Fitting a minibinder to a GtrA-like protein

The chemical problem at this site is that one binder must suit two kinds of surface. The target, a GtrA-like protein from Actinomycetes, presents a helical face of small aliphatic and aromatic residues, interrupted by a few polar groups and flanked by arginines. A 76-residue minibinder, built mainly of two helices, has to cover the hydrophobic stretch while accommodating those charges. Every structure and binding effect here is computed, not measured.

Target sequence: MDPWQRQVSLARATIAWSVVSTAVGAPLAARGDDFWRAFGRQQVGWAAVDVGVVVVAGALRKRRMRRSGNPYAPTVLQRERRVLRRVLLANAAADALYVAGGVWLWRAGRDRPARAGAGAGIVVQGAFLCVHDTVQALRG

Starting binder: DEEKLILEIFEKLTEITIKKTKKILKEADEILEKAKETGEEDNEEVREEVYNKEDKVIFINIFYFQTAKFLLFLLI

This is the structural model for those sequences.
Amino acid sequence: MDPWQRQVSLARATIAWSVVSTAVGAPLAARGDDFWRAFGRQQVGWAAVDVGVVVVAGALRKRRMRRSGNPYAPTVLQRERRVLRRVLLANAAADALYVAGGVWLWRAGRDRPARAGAGAGIVVQGAFLCVHDTVQALRG
Amino acid sequence: DEEKLILEIFEKLTEITIKKTKKILKEADEILEKAKETGEEDNEEVREEVYNKEDKVIFINIFYFQTAKFLLFLLI
Repeated sequence: MDPWQRQVSLARATIAWSVVSTAVGAPLAARGDDFWRAFGRQQVGWAAVDVGVVVVAGALRKRRMRRSGNPYAPTVLQRERRVLRRVLLANAAADALYVAGGVWLWRAGRDRPARAGAGAGIVVQGAFLCVHDTVQALRG
Repeated sequence: DEEKLILEIFEKLTEITIKKTKKILKEADEILEKAKETGEEDNEEVREEVYNKEDKVIFINIFYFQTAKFLLFLLI
């Protein structure tokens, strides 16, 4: 799979996760108690950010392809693979930090349900994206 | 109060990110257009400069979206 196709595949996976996150998170944010409402808000908020990432990354990808003389030249493909790996590892590192913050918030807020819910929500999103992006960076 | 301040920071960051993205991409386009006029499209230094500008845009936008996640953390 070439790096352009991999980027499209990753974008589709991210959108699928965002759809699931919204489908689960929106009802919880609307109808949940303090814990589940805060949890749901995190799912929806991260989904919104991830959709924004997909949209902007897609626009920038299309621009890079249009400006390449030959987008499938070996040097172009090698550069795209390197950039994709760096992006995935950078996002994975950031998400690992958010998992740590989420765990801290969850534990520090045990007698404050809204804080515990937010922490758990951050952990779910951060852990999934950290694992997904790390696995994809290592495959490529 | 604090929520309003966070939203104002986000709006300002969004403006800055869009302006920087447009500026850098315009600079990259100008380099390529000049190289096309002088027959230097295949010049390694021209290609590297354009790639570096595109990398900068990619990482500026990563910073923007990671900051958005941080701002969500603060709103809770």

Each round applies edits to the incumbent, the best binder so far, and compares the variant with it. Edited positions always belong to the binder.

Round 1. The interaction between the target and the E48A, F73Y variant is predicted to suffer badly. In the starting design, binder E48 forms a salt bridge with target R79, and binder F73 packs against target I122. Alanine removes the charge, while tyrosine brings a hydroxyl to a nonpolar contact. Either could be costly, but the variant has no reliable pose in which to check. The starting design remains the incumbent.

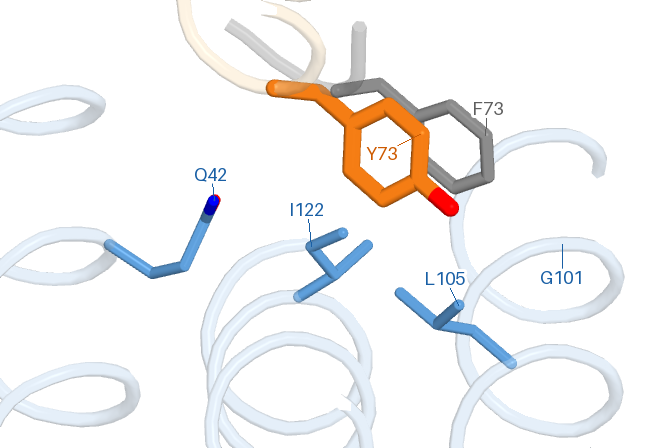
F73Y near target Q42, G101, L105 and I122, with the old side chain in gray, the new one in orange and target residues in blue. Throughout, dashed lines are the polar contacts of just the one model drawn; the text goes by what most predictions agree on, which may be fewer bonds.

Round 2. Given L32G and K69Y, the binder will likely bind far worse. Binder L32 rests against target R67. Binder K69 does two jobs, laying its methylenes against target W46, V49 and Y98 while its amine pairs with D95. Tyrosine cannot supply that charge, and glycine both removes packing and tends to loosen a helix. No convincing complex emerges, and both edits are dropped.

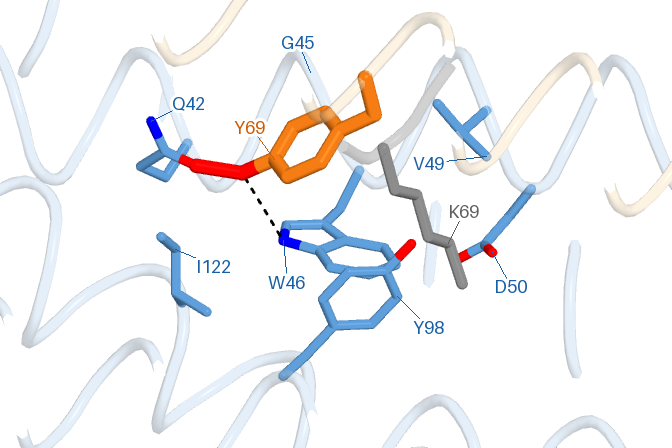
K69Y with target W46, V49, D50 and Y98.

Round 3. Should the binder carry R47K and Q66K, its affinity is expected to fall sharply. Binder R47 has no stable partner on the target, whereas Q66 hydrogen-bonds to target N91, packs on A94 and makes a backbone hydrogen bond with Y98. I suspect the exchange of that neutral amide for a longer cation, though the placement is uncertain and the edits are not separated. The incumbent stays.

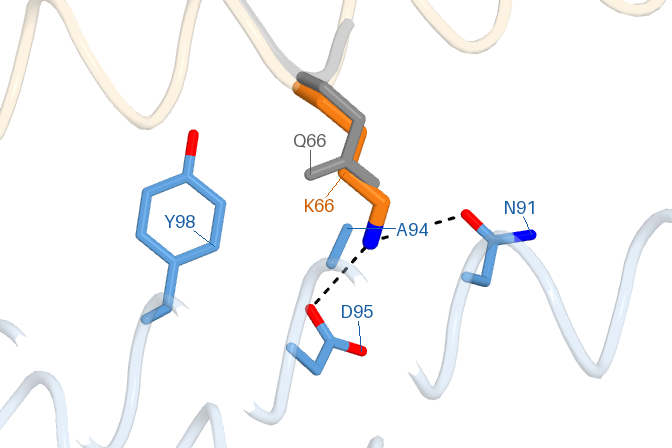
Q66K with target N91, A94, D95 and Y98.

Round 4. On prediction, D55N with F65L seems to hurt binding greatly. Binder D55 pairs with target R86, and the ring of F65 spreads over target V49, G52, V53 and V56. Asparagine keeps the shape of aspartate without its charge, and leucine stays hydrophobic but loses the flat face. The model cannot place this variant with confidence, so either loss may be responsible. Neither edit is kept.

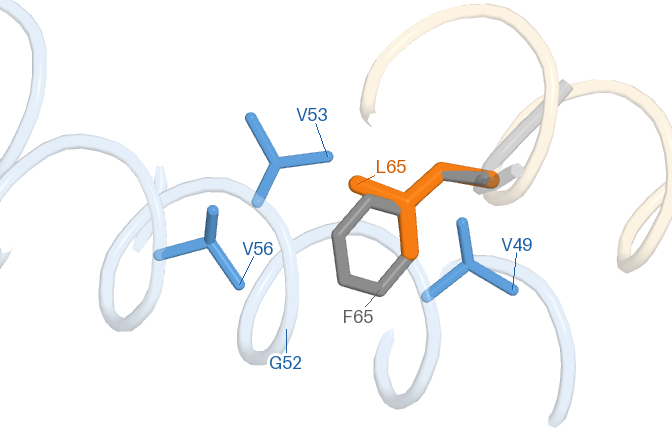
F65L with target V49, G52, V53 and V56.

Round 5. The F59M, I76Q variant is predicted to be a stronger binder than the incumbent. Binder F59 packs on target R86 and V87, but methionine makes no lasting contact, so that packing appears dispensable. At the binder's C-terminus, I76 touches target A118, and glutamine reaches L105 as well. The extra reach may help, as might a polar group at the end of the chain, but the gain belongs to the pair. This variant becomes the incumbent.

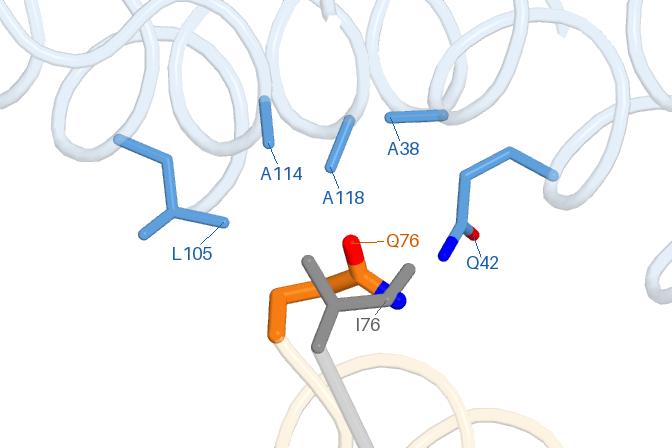
I76Q with target L105, A114 and A118.

Round 6. D29G together with K69W greatly weakens predicted binding. Glycine removes the salt bridge from binder D29 to target R63. Tryptophan might seem a natural neighbor for target W46 and Y98, but it is much bulkier than K69 and cannot replace its ionic bond to target D95. Without a trustworthy pose, crowding and lost charge are both plausible causes. The edits are discarded.

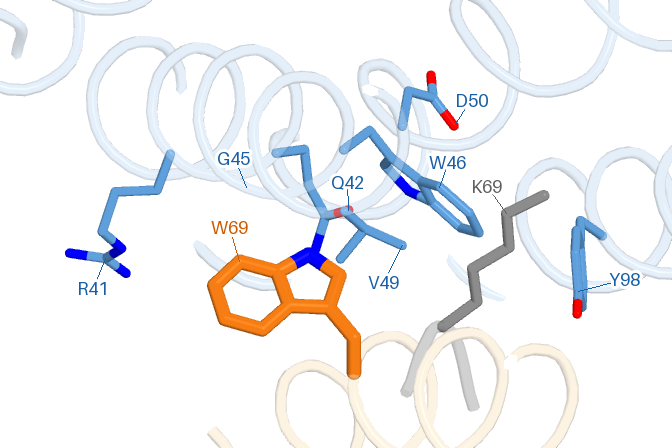
K69W with target W46, V49, D50 and Y98.

Round 7. With Q66R and K69Q, the modelled interaction suffers severely, and no dependable pose is found. The pair effectively moves a positive charge one turn along the binder helix, from the position that pairs with target D95 to the one that hydrogen-bonds to target N91. Net charge is conserved, which suggests that the placement and shape of these groups matter. The incumbent is unchanged.

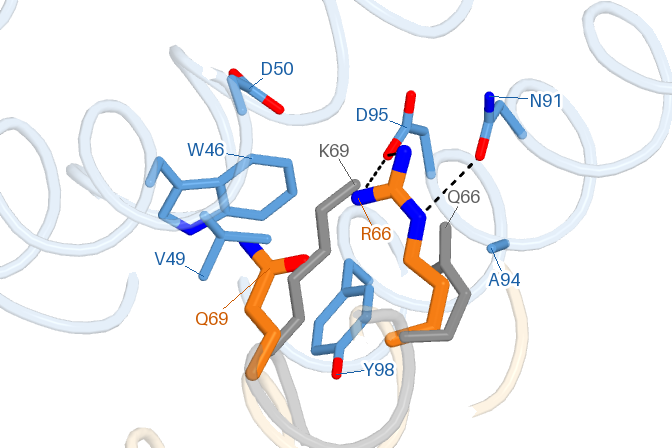
Q66R and K69Q with target W46, N91, D95 and Y98.

Round 8. If the binder is given F65L and F73G, it will likely bind much more weakly. Leucine still covers target G52, V53 and V56 but no longer reaches V49. Binder F73 sits against target G101, L105 and I122 in the incumbent, whereas glycine only grazes target Q42. Binder Q76 also loses target L105. Thinner packing at both hydrophobic patches is the likely explanation, and the variant is set aside.

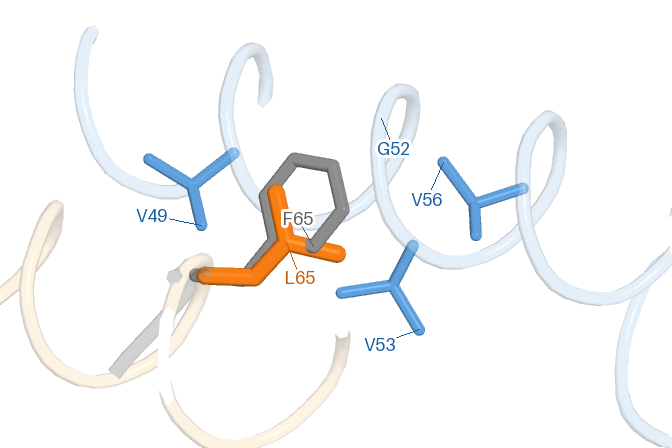
F65L beside target V49, G52, V53 and V56.

Round 9. Should the binder carry F65Y and F70H, its computed affinity will fall. Tyrosine keeps the packing of F65 and adds a hydrogen bond to the backbone of target G52. Histidine keeps the packing and backbone hydrogen bond that F70 makes with target Y98, and binder I58 gains contact with target R64. The contacts do not explain the decline, although partly burying more polar rings may carry a cost. The incumbent holds.

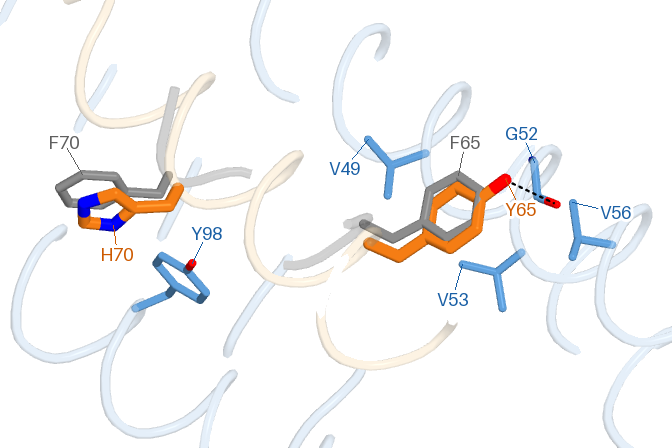
F65Y and F70H with target V49, G52, V53, V56 and Y98.

Round 10. E54K with F70I seems, in the prediction, very damaging to binding. Binder E54 lies against target R64 and R67 and forms a salt bridge with the latter, so lysine would put a cation among cations. Isoleucine replaces the ring beside target Y98 with a β-branched side chain. Repulsion is the simpler explanation, but the pose is unresolved and isoleucine may contribute. Neither edit goes forward.

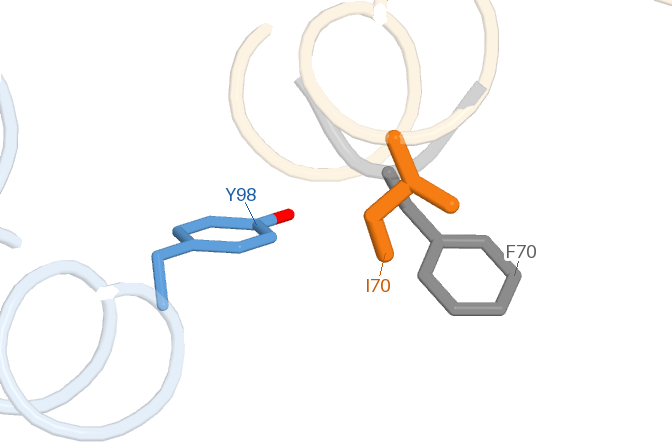
F70I beside target Y98, with the variant laid onto the earlier design's pose.

Round 11. The L32D, K69D variant is predicted to be a far weaker binder than the incumbent. Aspartate at 32 could in principle pair with target R67, where leucine packs, but no credible complex forms to show it. At 69, it would shorten the chain lying against target W46, V49 and Y98 and confront target D95 with a like charge. That reversal looks the more probable culprit, and the incumbent stays.

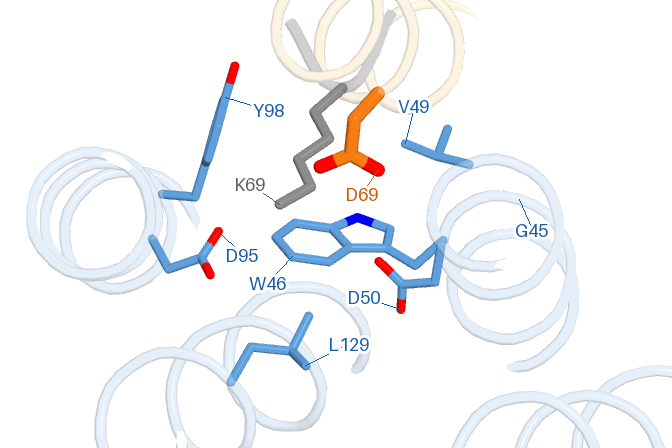
K69D with target W46, D50, D95 and Y98, the variant superimposed on the earlier design's pose.

Round 12. E54F combined with D55L sharply weakens modelled binding. In the incumbent, these binder carboxylates pair with target R67 and R79, respectively. Hydrophobic side chains can lie along an arginine but cannot balance its charge, which may be why the variant finds no well-defined position on the target. Both acids are retained.

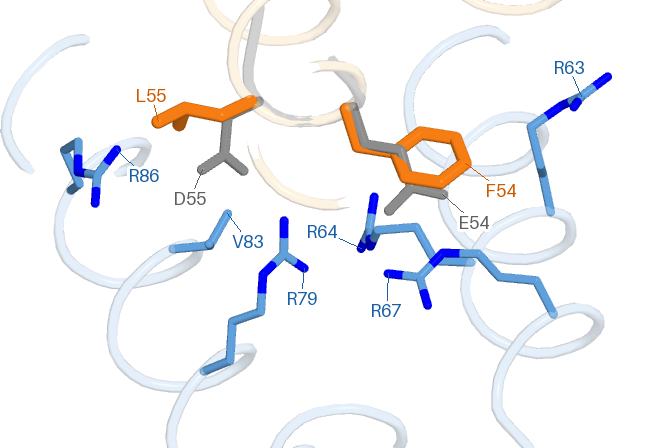
E54F and D55L with target R64, R67, R79 and R86, the variant laid onto the earlier design's pose.

Round 13. The predicted interaction of the A68Y, Q76I variant with the target suffers heavily. Binder A68 only brushes target V49, and there may be too little room there for tyrosine. Q76I restores the original terminal residue, replacing the glutamine that packs on target L105 and A118. The docking is too uncertain to apportion the loss, and both edits are dropped.

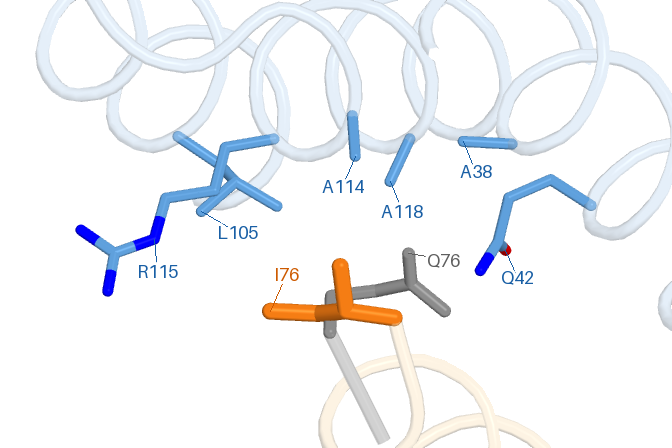
Q76I with target L105, A114, R115 and A118.

Round 14. Given K20L and Q66N, the binder will likely bind the target better. Neither lysine nor leucine at 20 holds a target contact, so any effect there is presumably indirect. Asparagine keeps the hydrogen bond to target N91 and the backbone hydrogen bond with Y98, while giving up the packing on A94. Set beside the lysine and arginine variants, this suggests that a compact, neutral amide suits position 66, although K20L may share the credit. The variant is the new incumbent.

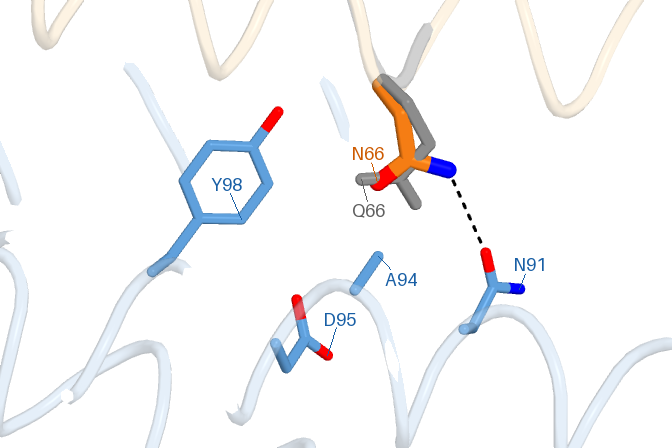
Q66N with target N91, A94, D95 and Y98.

Round 15. Should the binder carry R47K and Y51R, its affinity is expected to drop steeply. Position 47 stays clear of the target. Binder Y51 packs on target R79, and arginine keeps that contact but brings like charges together. Binder N52 gains a hydrogen bond to R79, while distant binder L72 loses its backbone hydrogen bond with target Q42 and its packing on W46. Repulsion may be shifting the whole helix. The edits are not kept.

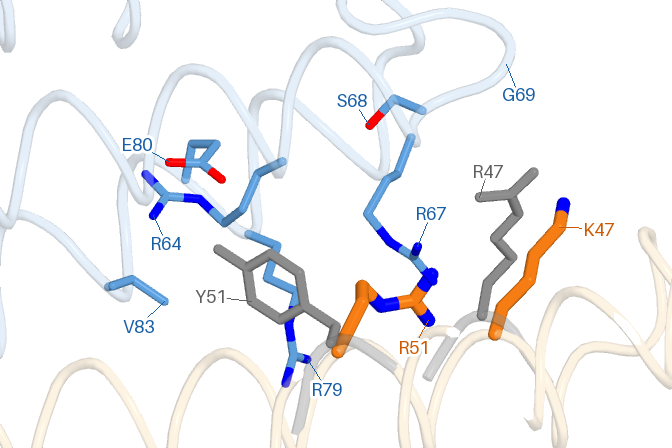
Y51R and R47K with target R64, R67, R79 and V83.

Round 16. F65D with F73W seems to hurt predicted binding badly. Of the patch covered by F65, aspartate retains only target V53, and it lies close to negatively charged target D50. Tryptophan keeps target I122, exchanges L105 for W104 and hydrogen-bonds to the backbone of G101. Binder L25 and N61 gain contacts with target L60 and V53, respectively, but the binder–target links N66–N91, K69–D95 and E54–R64 disappear. I suspect chiefly the acid on a hydrophobic surface, though tryptophan is not cleared. The incumbent stands.

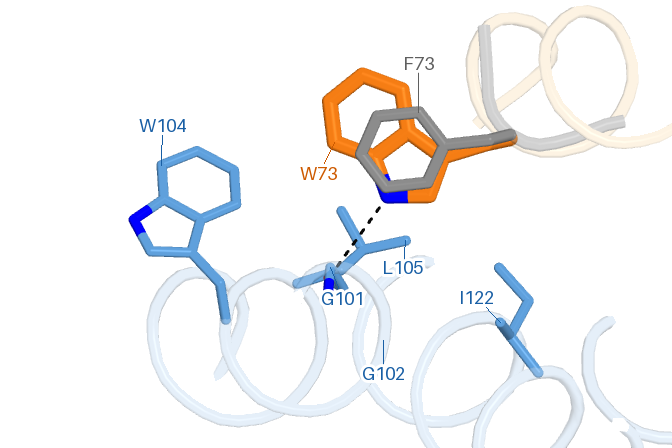
F73W with target G101, W104, L105 and I122.

Round 17. The Y51F, Q76I variant is computed to be a much weaker binder than the incumbent, and its pose is unreliable. Phenylalanine removes only the hydroxyl from the ring against target R79, while isoleucine again replaces the glutamine at target L105 and A118. Q76I has now accompanied two large losses, which points toward glutamine being useful, although neither round isolates it. Binder Y51 and Q76 stay.

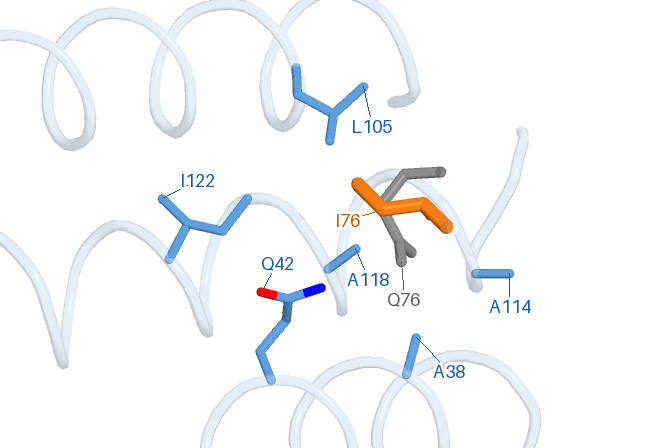
Q76I with target L105, A114, A118 and I122.

Round 18. E49K together with F70A strengthens predicted binding. Binder position 49 has no steady target contact before or after. Alanine at 70 gives up the backbone hydrogen bond and nearly all the packing with target Y98, but binder N66 now packs on that tyrosine and gains a further hydrogen bond to it. A small residue may let the amide settle in, which histidine and isoleucine might not allow. An indirect contribution from E49K remains possible. Both edits enter the incumbent.

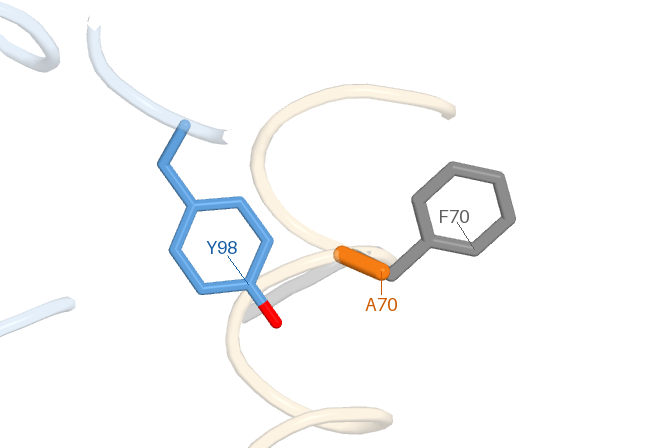
F70A beside target Y98.

Round 19. The interaction between the target and the R47Q, V57A variant is predicted to be essentially unaffected. Binder position 47, previously without a partner, now hydrogen-bonds to target R67. Alanine loses most of the packing of V57 on target L60, which binder L25 picks up. Target R79 trades its salt bridges with binder E54 and D55, and a backbone hydrogen bond with Y51, for salt bridges with binder E44 and E48. These exchanges apparently cancel, and the incumbent is retained.

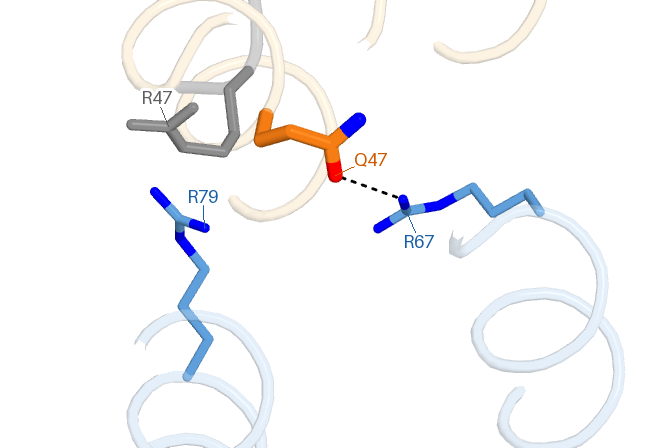
R47Q with target R67 and R79.

The best design overall is the incumbent from round 18, carrying K20L, E49K, F59M, Q66N, F70A and I76Q. It is predicted to bind far better than the starting design, and its interface is modelled with confidence.

Final binder: DEEKLILEIFEKLTEITIKLTKKILKEADEILEKAKETGEEDNEEVREKVYNKEDKVIMINIFYFNTAKALLFLLQ

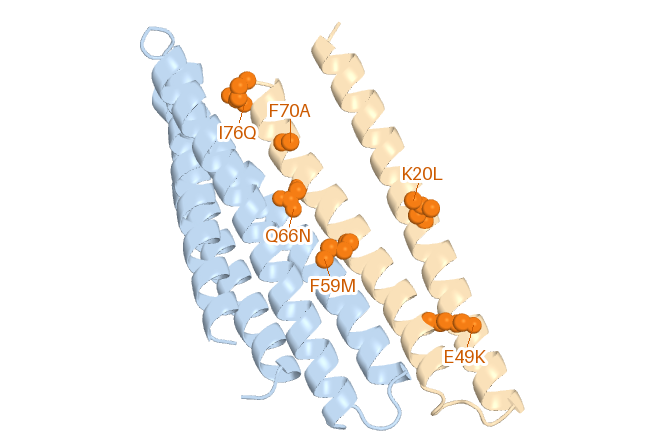
The final complex, with the target in pale blue, the binder in pale orange and the side chains that differ from the start as orange spheres.

What the predictions favor is an interface carried mainly by the binder's second helix, though every edit came paired, so each preference is an inference. Phenylalanine suits binder position 65, over target V49, G52, V53 and V56, and position 73, against target G101, W104, L105 and I122. Smaller or more polar replacements all accompany predicted losses, even when they add a hydrogen bond. Between the rings, binder K69 packs on target W46, V49 and Y98 and pairs with D50 and D95, and no aromatic, neutral or acidic substitute fares well. The preferred neighbors are a short amide at binder 66 for target N91 and Y98, alanine at 68 and 70, and glutamine at 76.

At the arginine-rich end, the predictions favor binder acids: D29 for target R63, E54 for R67 and R79, and D55 for R79 and R86. Binder L32 and Y51 add packing along target R67 and R79, while positions 57 and 59 appear more forgiving. The changes to avoid are cations at binder 51, 54 or 66, acids at 65 or 69, and the loss of either phenylalanine or of the carboxylates that meet the target's arginines.